Interviewer: What chemical problem does this site pose?

Designer: A binder has to cover aromatic and aliphatic side chains while accommodating the acidic groups among them, which are costly to strip of water. The target is a DUF6881 domain-containing protein from Xanthomonadaceae, and the binder is a nanobody.

Interviewer: The target sequence is: MKYVKVKWIHDFLDEPIELYSELDDQLWEKRKIEIYADGRRDFASKAQSSGSAKLSICQLPPSAEISLDPQFIVLPLSAKSFEELWSAAVGRVAK

The starting nanobody, our first baseline, is: DVQLQASGGGSVQAGGSLRLSCVASQNISGAFSWGWYRQVPGSQRERVALILGDKPYYAGSVEGRFTISRDNAKNSIYLQMNNLKPEDSAVYYCRATYRGLYWGQGTQVTVSS

A model of the two together, with the target as the first chain:
Amino acid sequence: MKYVKVKWIHDFLDEPIELYSELDDQLWEKRKIEIYADGRRDFASKAQSSGSAKLSICQLPPSAEISLDPQFIVLPLSAKSFEELWSAAVGRVAK
Amino acid sequence: DVQLQASGGGSVQAGGSLRLSCVASQNISGAFSWGWYRQVPGSQRERVALILGDKPYYAGSVEGRFTISRDNAKNSIYLQMNNLKPEDSAVYYCRATYRGLYWGQGTQVTVSS
């Protein structure tokens, strides 16, 4: 599994400012977390989702290609950090 | 290199509709972002709508009126612009991130009151 954090610099209303992806070795997205400026978190997996979040139906491009666009900043992400964010996001919705 | 060709601009009265098209010179279905920007003379280009993966995103000023869509078989994206307002008048540009950052030539949209 690979883990990618993308900060998204934009002026769109009410759209995610951070995107977190868990990817398989072929870069297919297995889990996703979307974080908004007000702290709201949405998530998606094959089994469950919240808000408008959904898994990508395309492979993610390599981080080097994403980074060519200045509206995106790709940052390192550990499996541990992803799992902590995931548990917090899923736990908040489940109450 | 990828070349992007935008078309479909024109003149329309307020409340009218236009559909913009952007055709890529090769298959860029793997692009991380592909979308529409616009520029009024004397201002910076602003993001209007883009597709990030398979999910569309819109500027607040166009949400509910504009629809972006993608047809990978035709190497194209579209911008359906409904209920057009004079403030939508601008040159509209297609932009994609695919092994590089590419801009299309602009297409003029003019909305008269």

How should I read the results?

Designer: Every structure and every verdict on binding is a computed prediction, not a measurement. Numbering runs sequentially along each chain rather than following an antibody scheme.

Interviewer: In the binder's CDR3, Gly100 grazes target Leu68. What does Gly100 to Asp do?

Designer: It is predicted to be neutral, so the baseline stays. Asp also only brushes Leu68, and probably finds little to engage there.

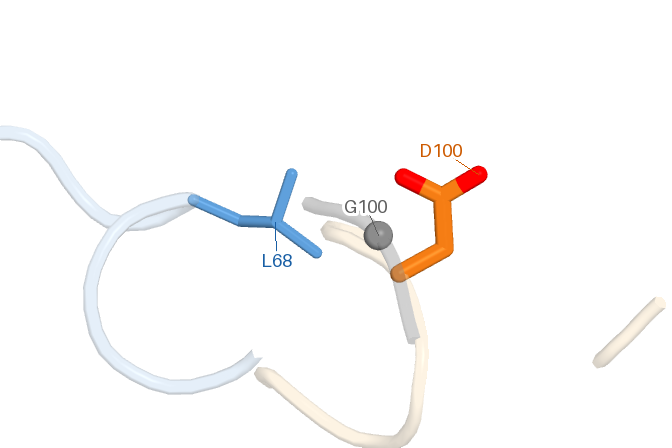
Gly100 to Asp, with the old residue in gray, the new one in orange and target Leu68 in blue. In every panel, a dashed line is a polar contact in that particular model; the description keeps to bonds found in a majority of the models.

Interviewer: Phe32 in CDR1 rests against target Pro61, Ile66 and Phe72. How about Phe32 to Tyr?

Designer: That variant ranks better and becomes the baseline. Tyr keeps the same partners, so its ring apparently still suits this hydrophobic patch. The contacts don't explain why the added hydroxyl helps.

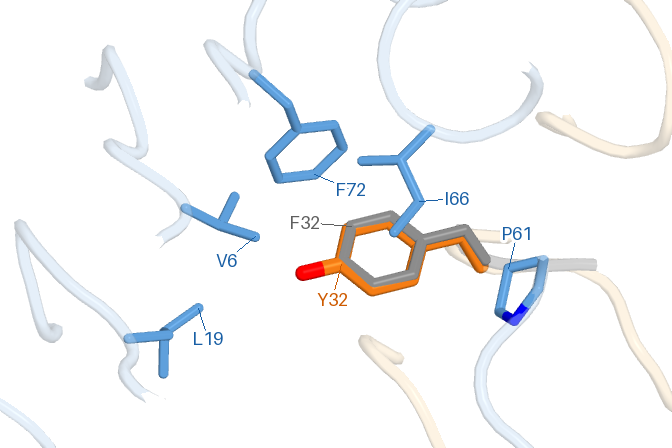
Phe32 to Tyr, with target Val6, Leu19, Pro61, Ile66 and Phe72.

Interviewer: Back at the glycine that skims target Leu68, what about Gly100 to Leu?

Designer: It is a poorer predicted binder, and Gly stays. The complex can't be modelled reliably, so it is unclear why Leu is penalized where Asp is tolerated.

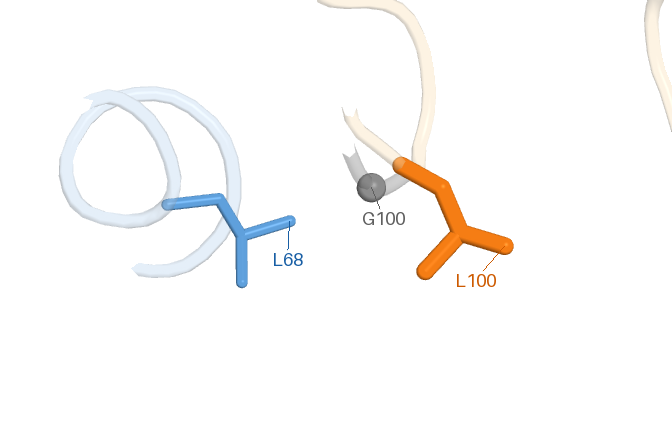
Gly100 to Leu, with target Leu68.

Interviewer: Ser29 in CDR1 only just reaches target Cys58. What happens with Ser29 to Asn?

Designer: The ranking hardly moves, and Ser stays. Asn makes the same marginal contact, as might be expected of a polar swap at the rim.

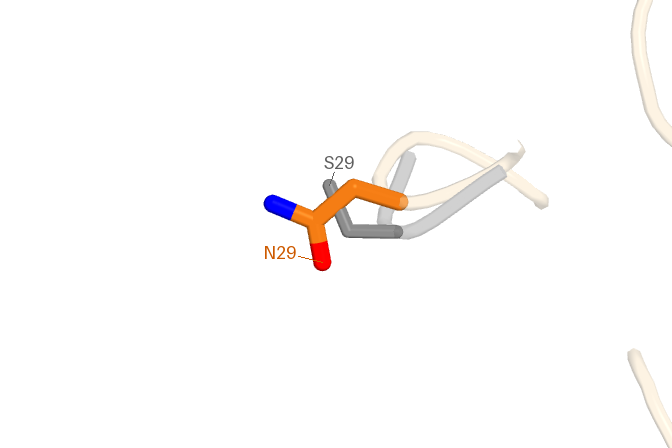
Ser29 to Asn, with no target residue near enough to be drawn.

Interviewer: Tyr57 in CDR2 lies against target Trp8, Glu15 and Pro16. How does Tyr57 to Asp fare?

Designer: It ranks far worse and is dropped. There is no dependable pose to inspect, but the swap removes a broad ring and may put a negative charge beside Glu15. Either could hurt.

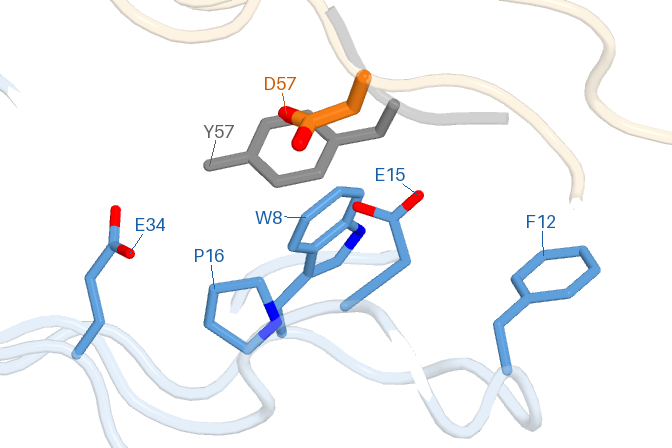
Tyr57 to Asp, with target Trp8, Phe12, Glu15, Pro16 and Glu34.

Interviewer: And Tyr57 to Phe, among those same neighbours?

Designer: The prediction is neutral, so Tyr remains. Phe still covers target Trp8, Glu15 and Pro16, which suggests that the ring matters more than the hydroxyl.

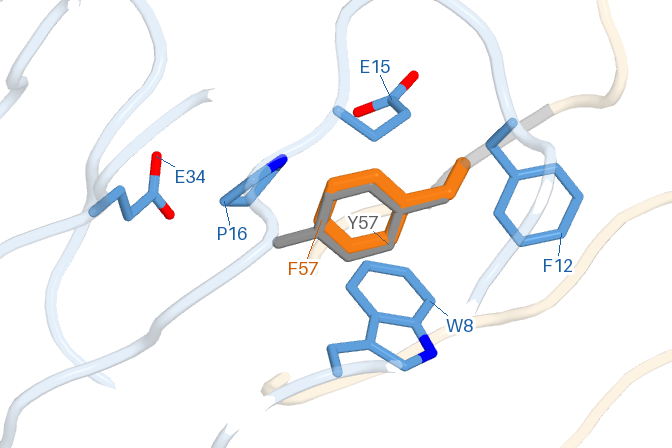
Tyr57 to Phe, with target Trp8, Phe12, Glu15, Pro16 and Glu34.

Interviewer: Gly53 in CDR2 has no consistent contact with the target. What comes of Gly53 to Met?

Designer: This is a better predicted binder, and Met53 joins Tyr32 in the baseline. Met reaches target Leu60, while the binder's neighbouring Asp54 gains a hydrogen bond to the backbone of target Ile57. The flexible, nonpolar side chain probably covers surface that Gly leaves unused.

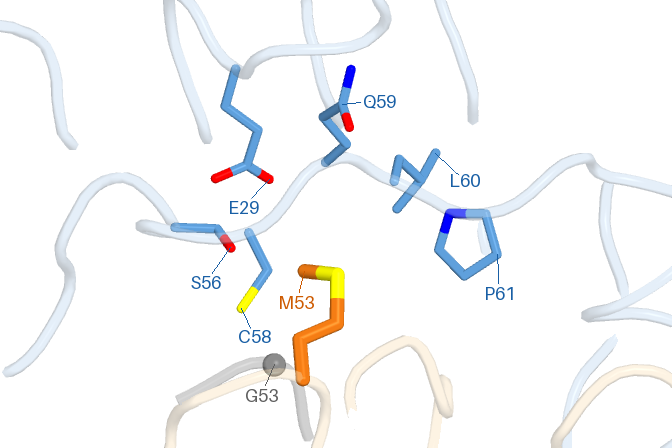
Gly53 to Met, with target Ser56, Cys58, Gln59, Leu60 and Pro61.

Interviewer: Leu50, also in CDR2, leans on target Trp8. What about Leu50 to Ala?

Designer: It ranks about level, and Leu stays. Ala has no lasting contact with the target, so this packing seems dispensable. New contacts elsewhere, such as binder Tyr32 against target Val6, may compensate.

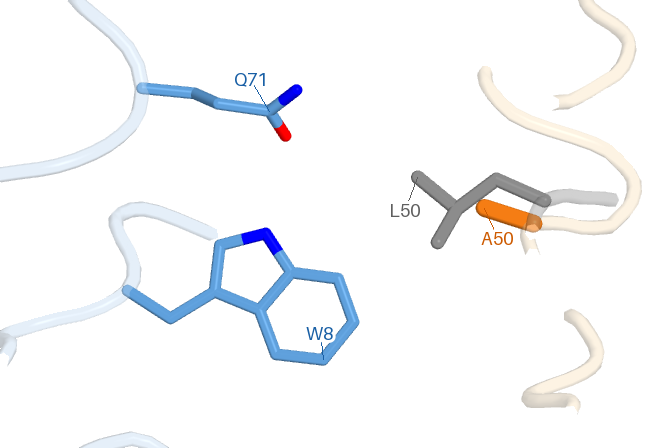
Leu50 to Ala, with target Trp8 and Gln71.

Interviewer: Returning to the ring that covers target Trp8, Glu15 and Pro16, what does Tyr57 to Leu do?

Designer: The swap is predicted to be strongly deleterious and isn't kept. Leu meets Trp8 and Glu15 but loses Pro16, and binder Arg47 changes partners. Taken with Asp and Phe, this suggests that the position needs a flat aromatic face, beyond simple hydrophobicity.

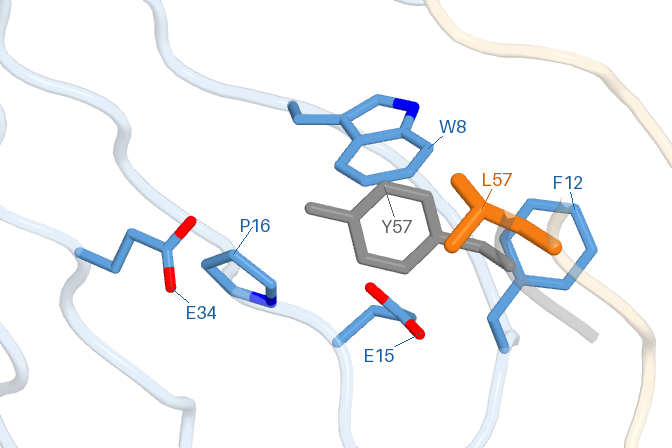
Tyr57 to Leu, with target Trp8, Phe12, Glu15, Pro16 and Glu34.

Interviewer: Lys55 in CDR2 forms a salt bridge with target Glu34 and hydrogen bonds to the side chain and backbone of target Ser52. And Lys55 to Arg?

Designer: It ranks much the same, leaving Lys in place. Arg loses the backbone bond but keeps the other interactions, so either long, positive side chain appears to serve.

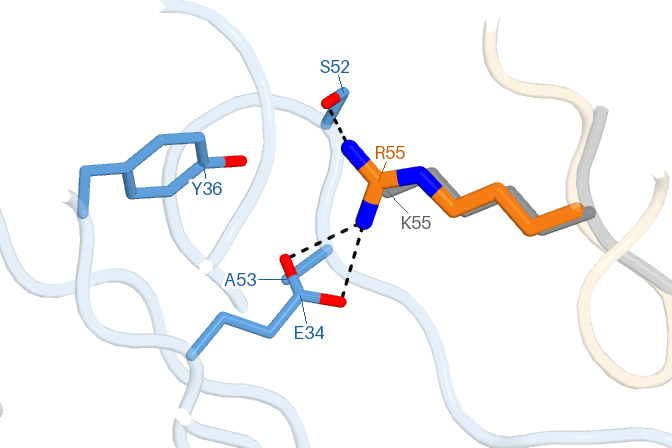
Lys55 to Arg, with target Glu34, Tyr36, Ser52 and Ala53.

Interviewer: Tyr98 in CDR3 makes glancing contact with target Glu65. How does Tyr98 to His compare?

Designer: Predicted binding is essentially unchanged, and the baseline holds. His is just as peripheral, so probably neither ring contributes much.

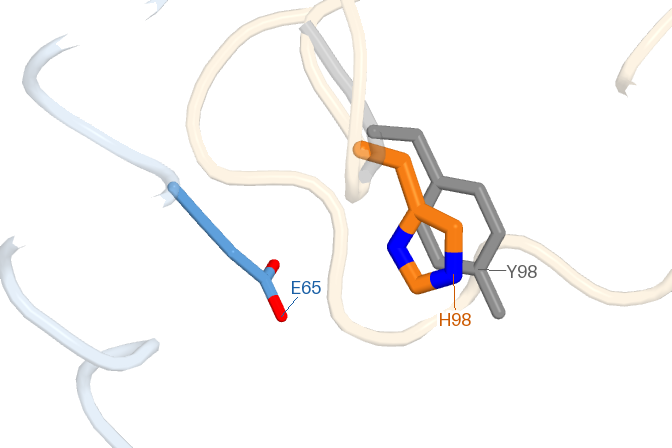
Tyr98 to His, with target Glu65.

Interviewer: Tyr58 in CDR2 lightly touches target Glu15. What follows from Tyr58 to Gly?

Designer: The variant ranks far better and becomes the baseline. Gly58 hydrogen bonds to Glu15 through its backbone. The binder's framework Arg47 also leaves target Trp8 and Glu15, gaining a salt bridge with Asp11, packing against His10 and a hydrogen bond to the Ile9 backbone. Removing the ring may let the main chain settle closer to this target loop.

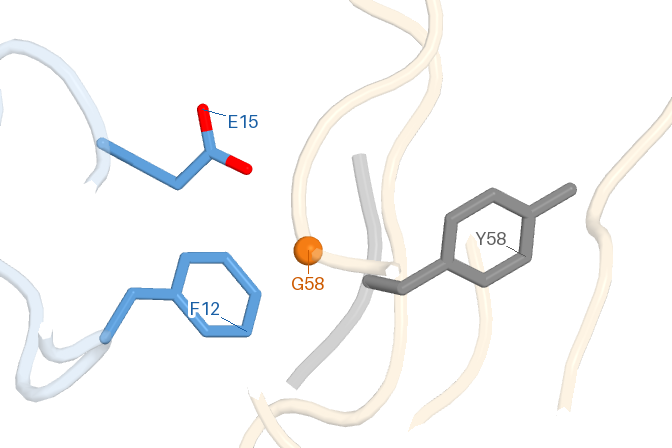
Tyr58 to Gly, with target Phe12 and Glu15.

Interviewer: Asp54 in CDR2 sits against target Ser56 and Ile57, hydrogen bonding to the serine and to the isoleucine's backbone. What about Asp54 to Leu?

Designer: That gives a far poorer predicted binder, so Asp stays. Leu lies against target Ile57 and Cys58, but its side chain cannot form hydrogen bonds. The nonpolar contact apparently fails to repay their loss.

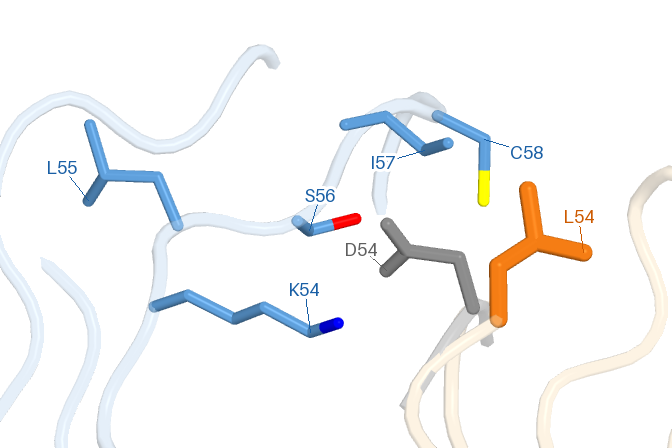
Asp54 to Leu, with target Lys54, Leu55, Ser56, Ile57 and Cys58.

Interviewer: Ala59 in CDR2 now only brushes target Glu15. What does Ala59 to Gly change?

Designer: Very little in the ranking, and Ala is retained. Gly makes the same faint contact, so the methyl group seems unimportant.

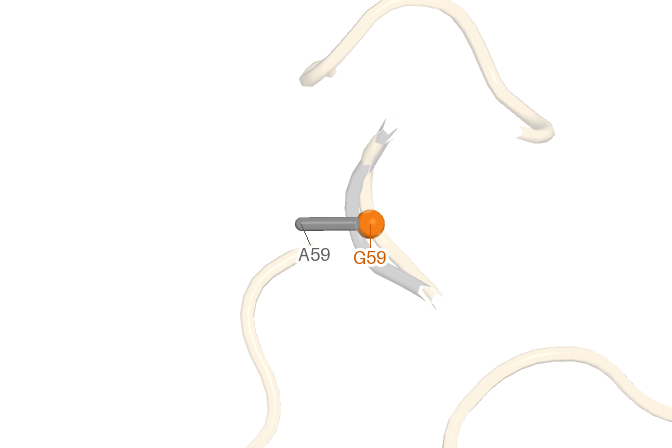
Ala59 to Gly, with no target residue near enough to be drawn.

Interviewer: Leu101 in CDR3 rests on target Asp69. How about Leu101 to Glu?

Designer: It is predicted to be neutral and isn't carried forward. Glu contacts target Leu68 and Asp69 and hydrogen bonds to the Asp69 backbone. However, it brings like charges together, and binder Thr97 loses its hydrogen bond to Asp69. The gains and costs plausibly cancel.

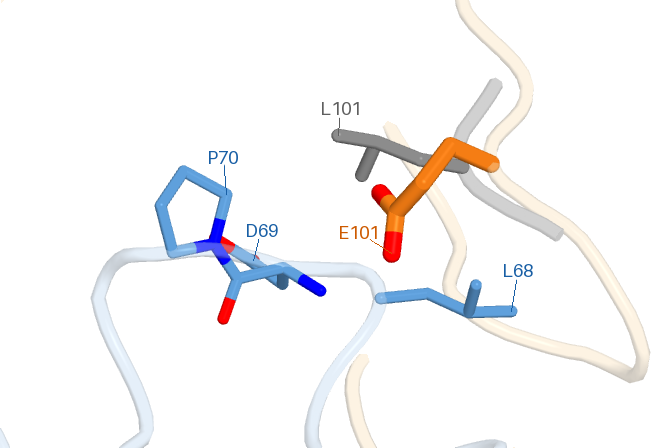
Leu101 to Glu, with target Leu68, Asp69 and Pro70.

Interviewer: Arg99 in CDR3 lies along target Glu65 and hydrogen bonds to it through its own backbone. What happens with Arg99 to Gly?

Designer: It ranks worse, so Arg remains. The backbone bond survives, but the packing goes. Elsewhere, binder Arg47 trades target Ile9, His10 and Asp11 for Glu15, so the penalty may not be purely local.

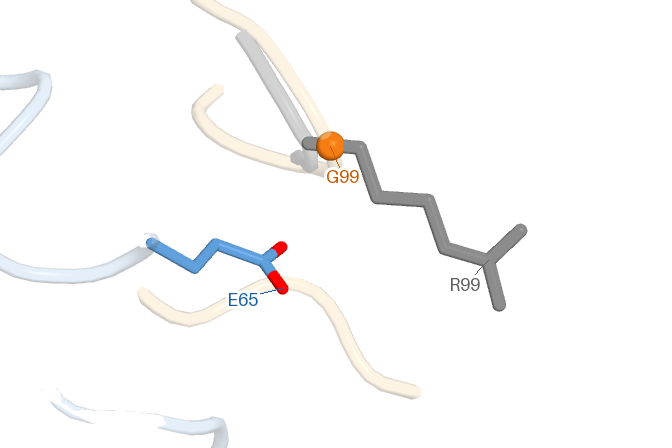
Arg99 to Gly, with target Glu65.

Interviewer: Binder Gly58 has its backbone bond to target Glu15. What about Gly58 to Asn?

Designer: The swap is predicted to be deleterious, and Gly stays. Asn loses that bond and scarcely reaches Glu15, while binder Arg47 returns to target Trp8 and Glu15. With both Tyr and Asn ranking below Gly, the position may need glycine's small size or its backbone freedom.

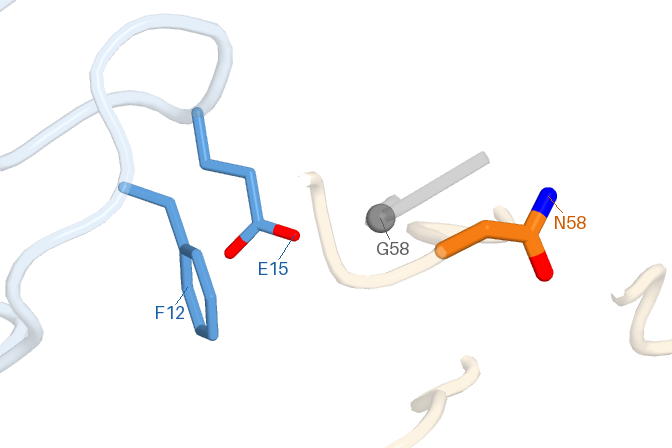
Gly58 to Asn, with target Phe12 and Glu15.

Interviewer: Which design comes out best overall?

Designer: The one combining Phe32 to Tyr, Gly53 to Met and Tyr58 to Gly. It ranks far better than the start, and its interface is modelled with confidence.

Its sequence is: DVQLQASGGGSVQAGGSLRLSCVASQNISGAYSWGWYRQVPGSQRERVALILMDKPYGAGSVEGRFTISRDNAKNSIYLQMNNLKPEDSAVYYCRATYRGLYWGQGTQVTVSS

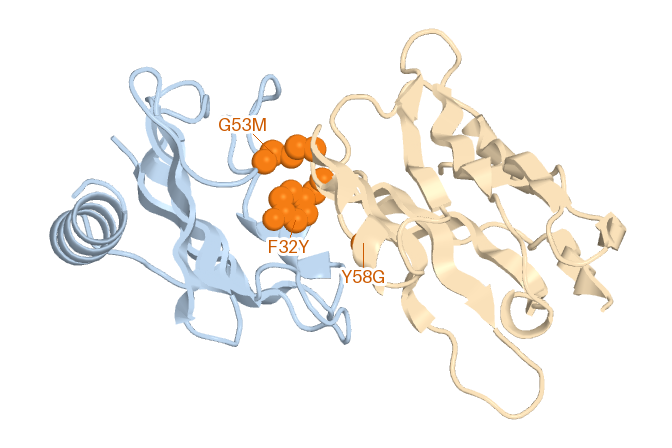
The final complex, with the target in pale blue, the binder in pale orange and the side chains that differ from the start as orange spheres.

Interviewer: So what does this target want from a binder?

Designer: The predictions favor aromatic and nonpolar packing flanked by specific polar contacts. For packing, that means Tyr32 on the patch around target Pro61, Ile66 and Phe72, Met53 against target Leu60, and Tyr or Phe at binder position 57 over target Trp8 and Pro16.

On the polar side, they favor Asp54 bonding to target Ser56 and Ile57, Lys or Arg at binder position 55 facing target Glu34, and Gly58 offering its backbone to target Glu15. Binder Arg99 is preferred over Gly against target Glu65. The model also pairs binder Arg47 and Arg95 with target Asp11 and Asp69, respectively, although no swap tests them directly.

The predictions argue against Asp or Leu at binder position 57, Leu at 54 or 100, and Tyr or Asn at 58. Above all, they favor keeping CDR2's aromatic ring and hydrogen bonds while leaving its backbone room to approach the target.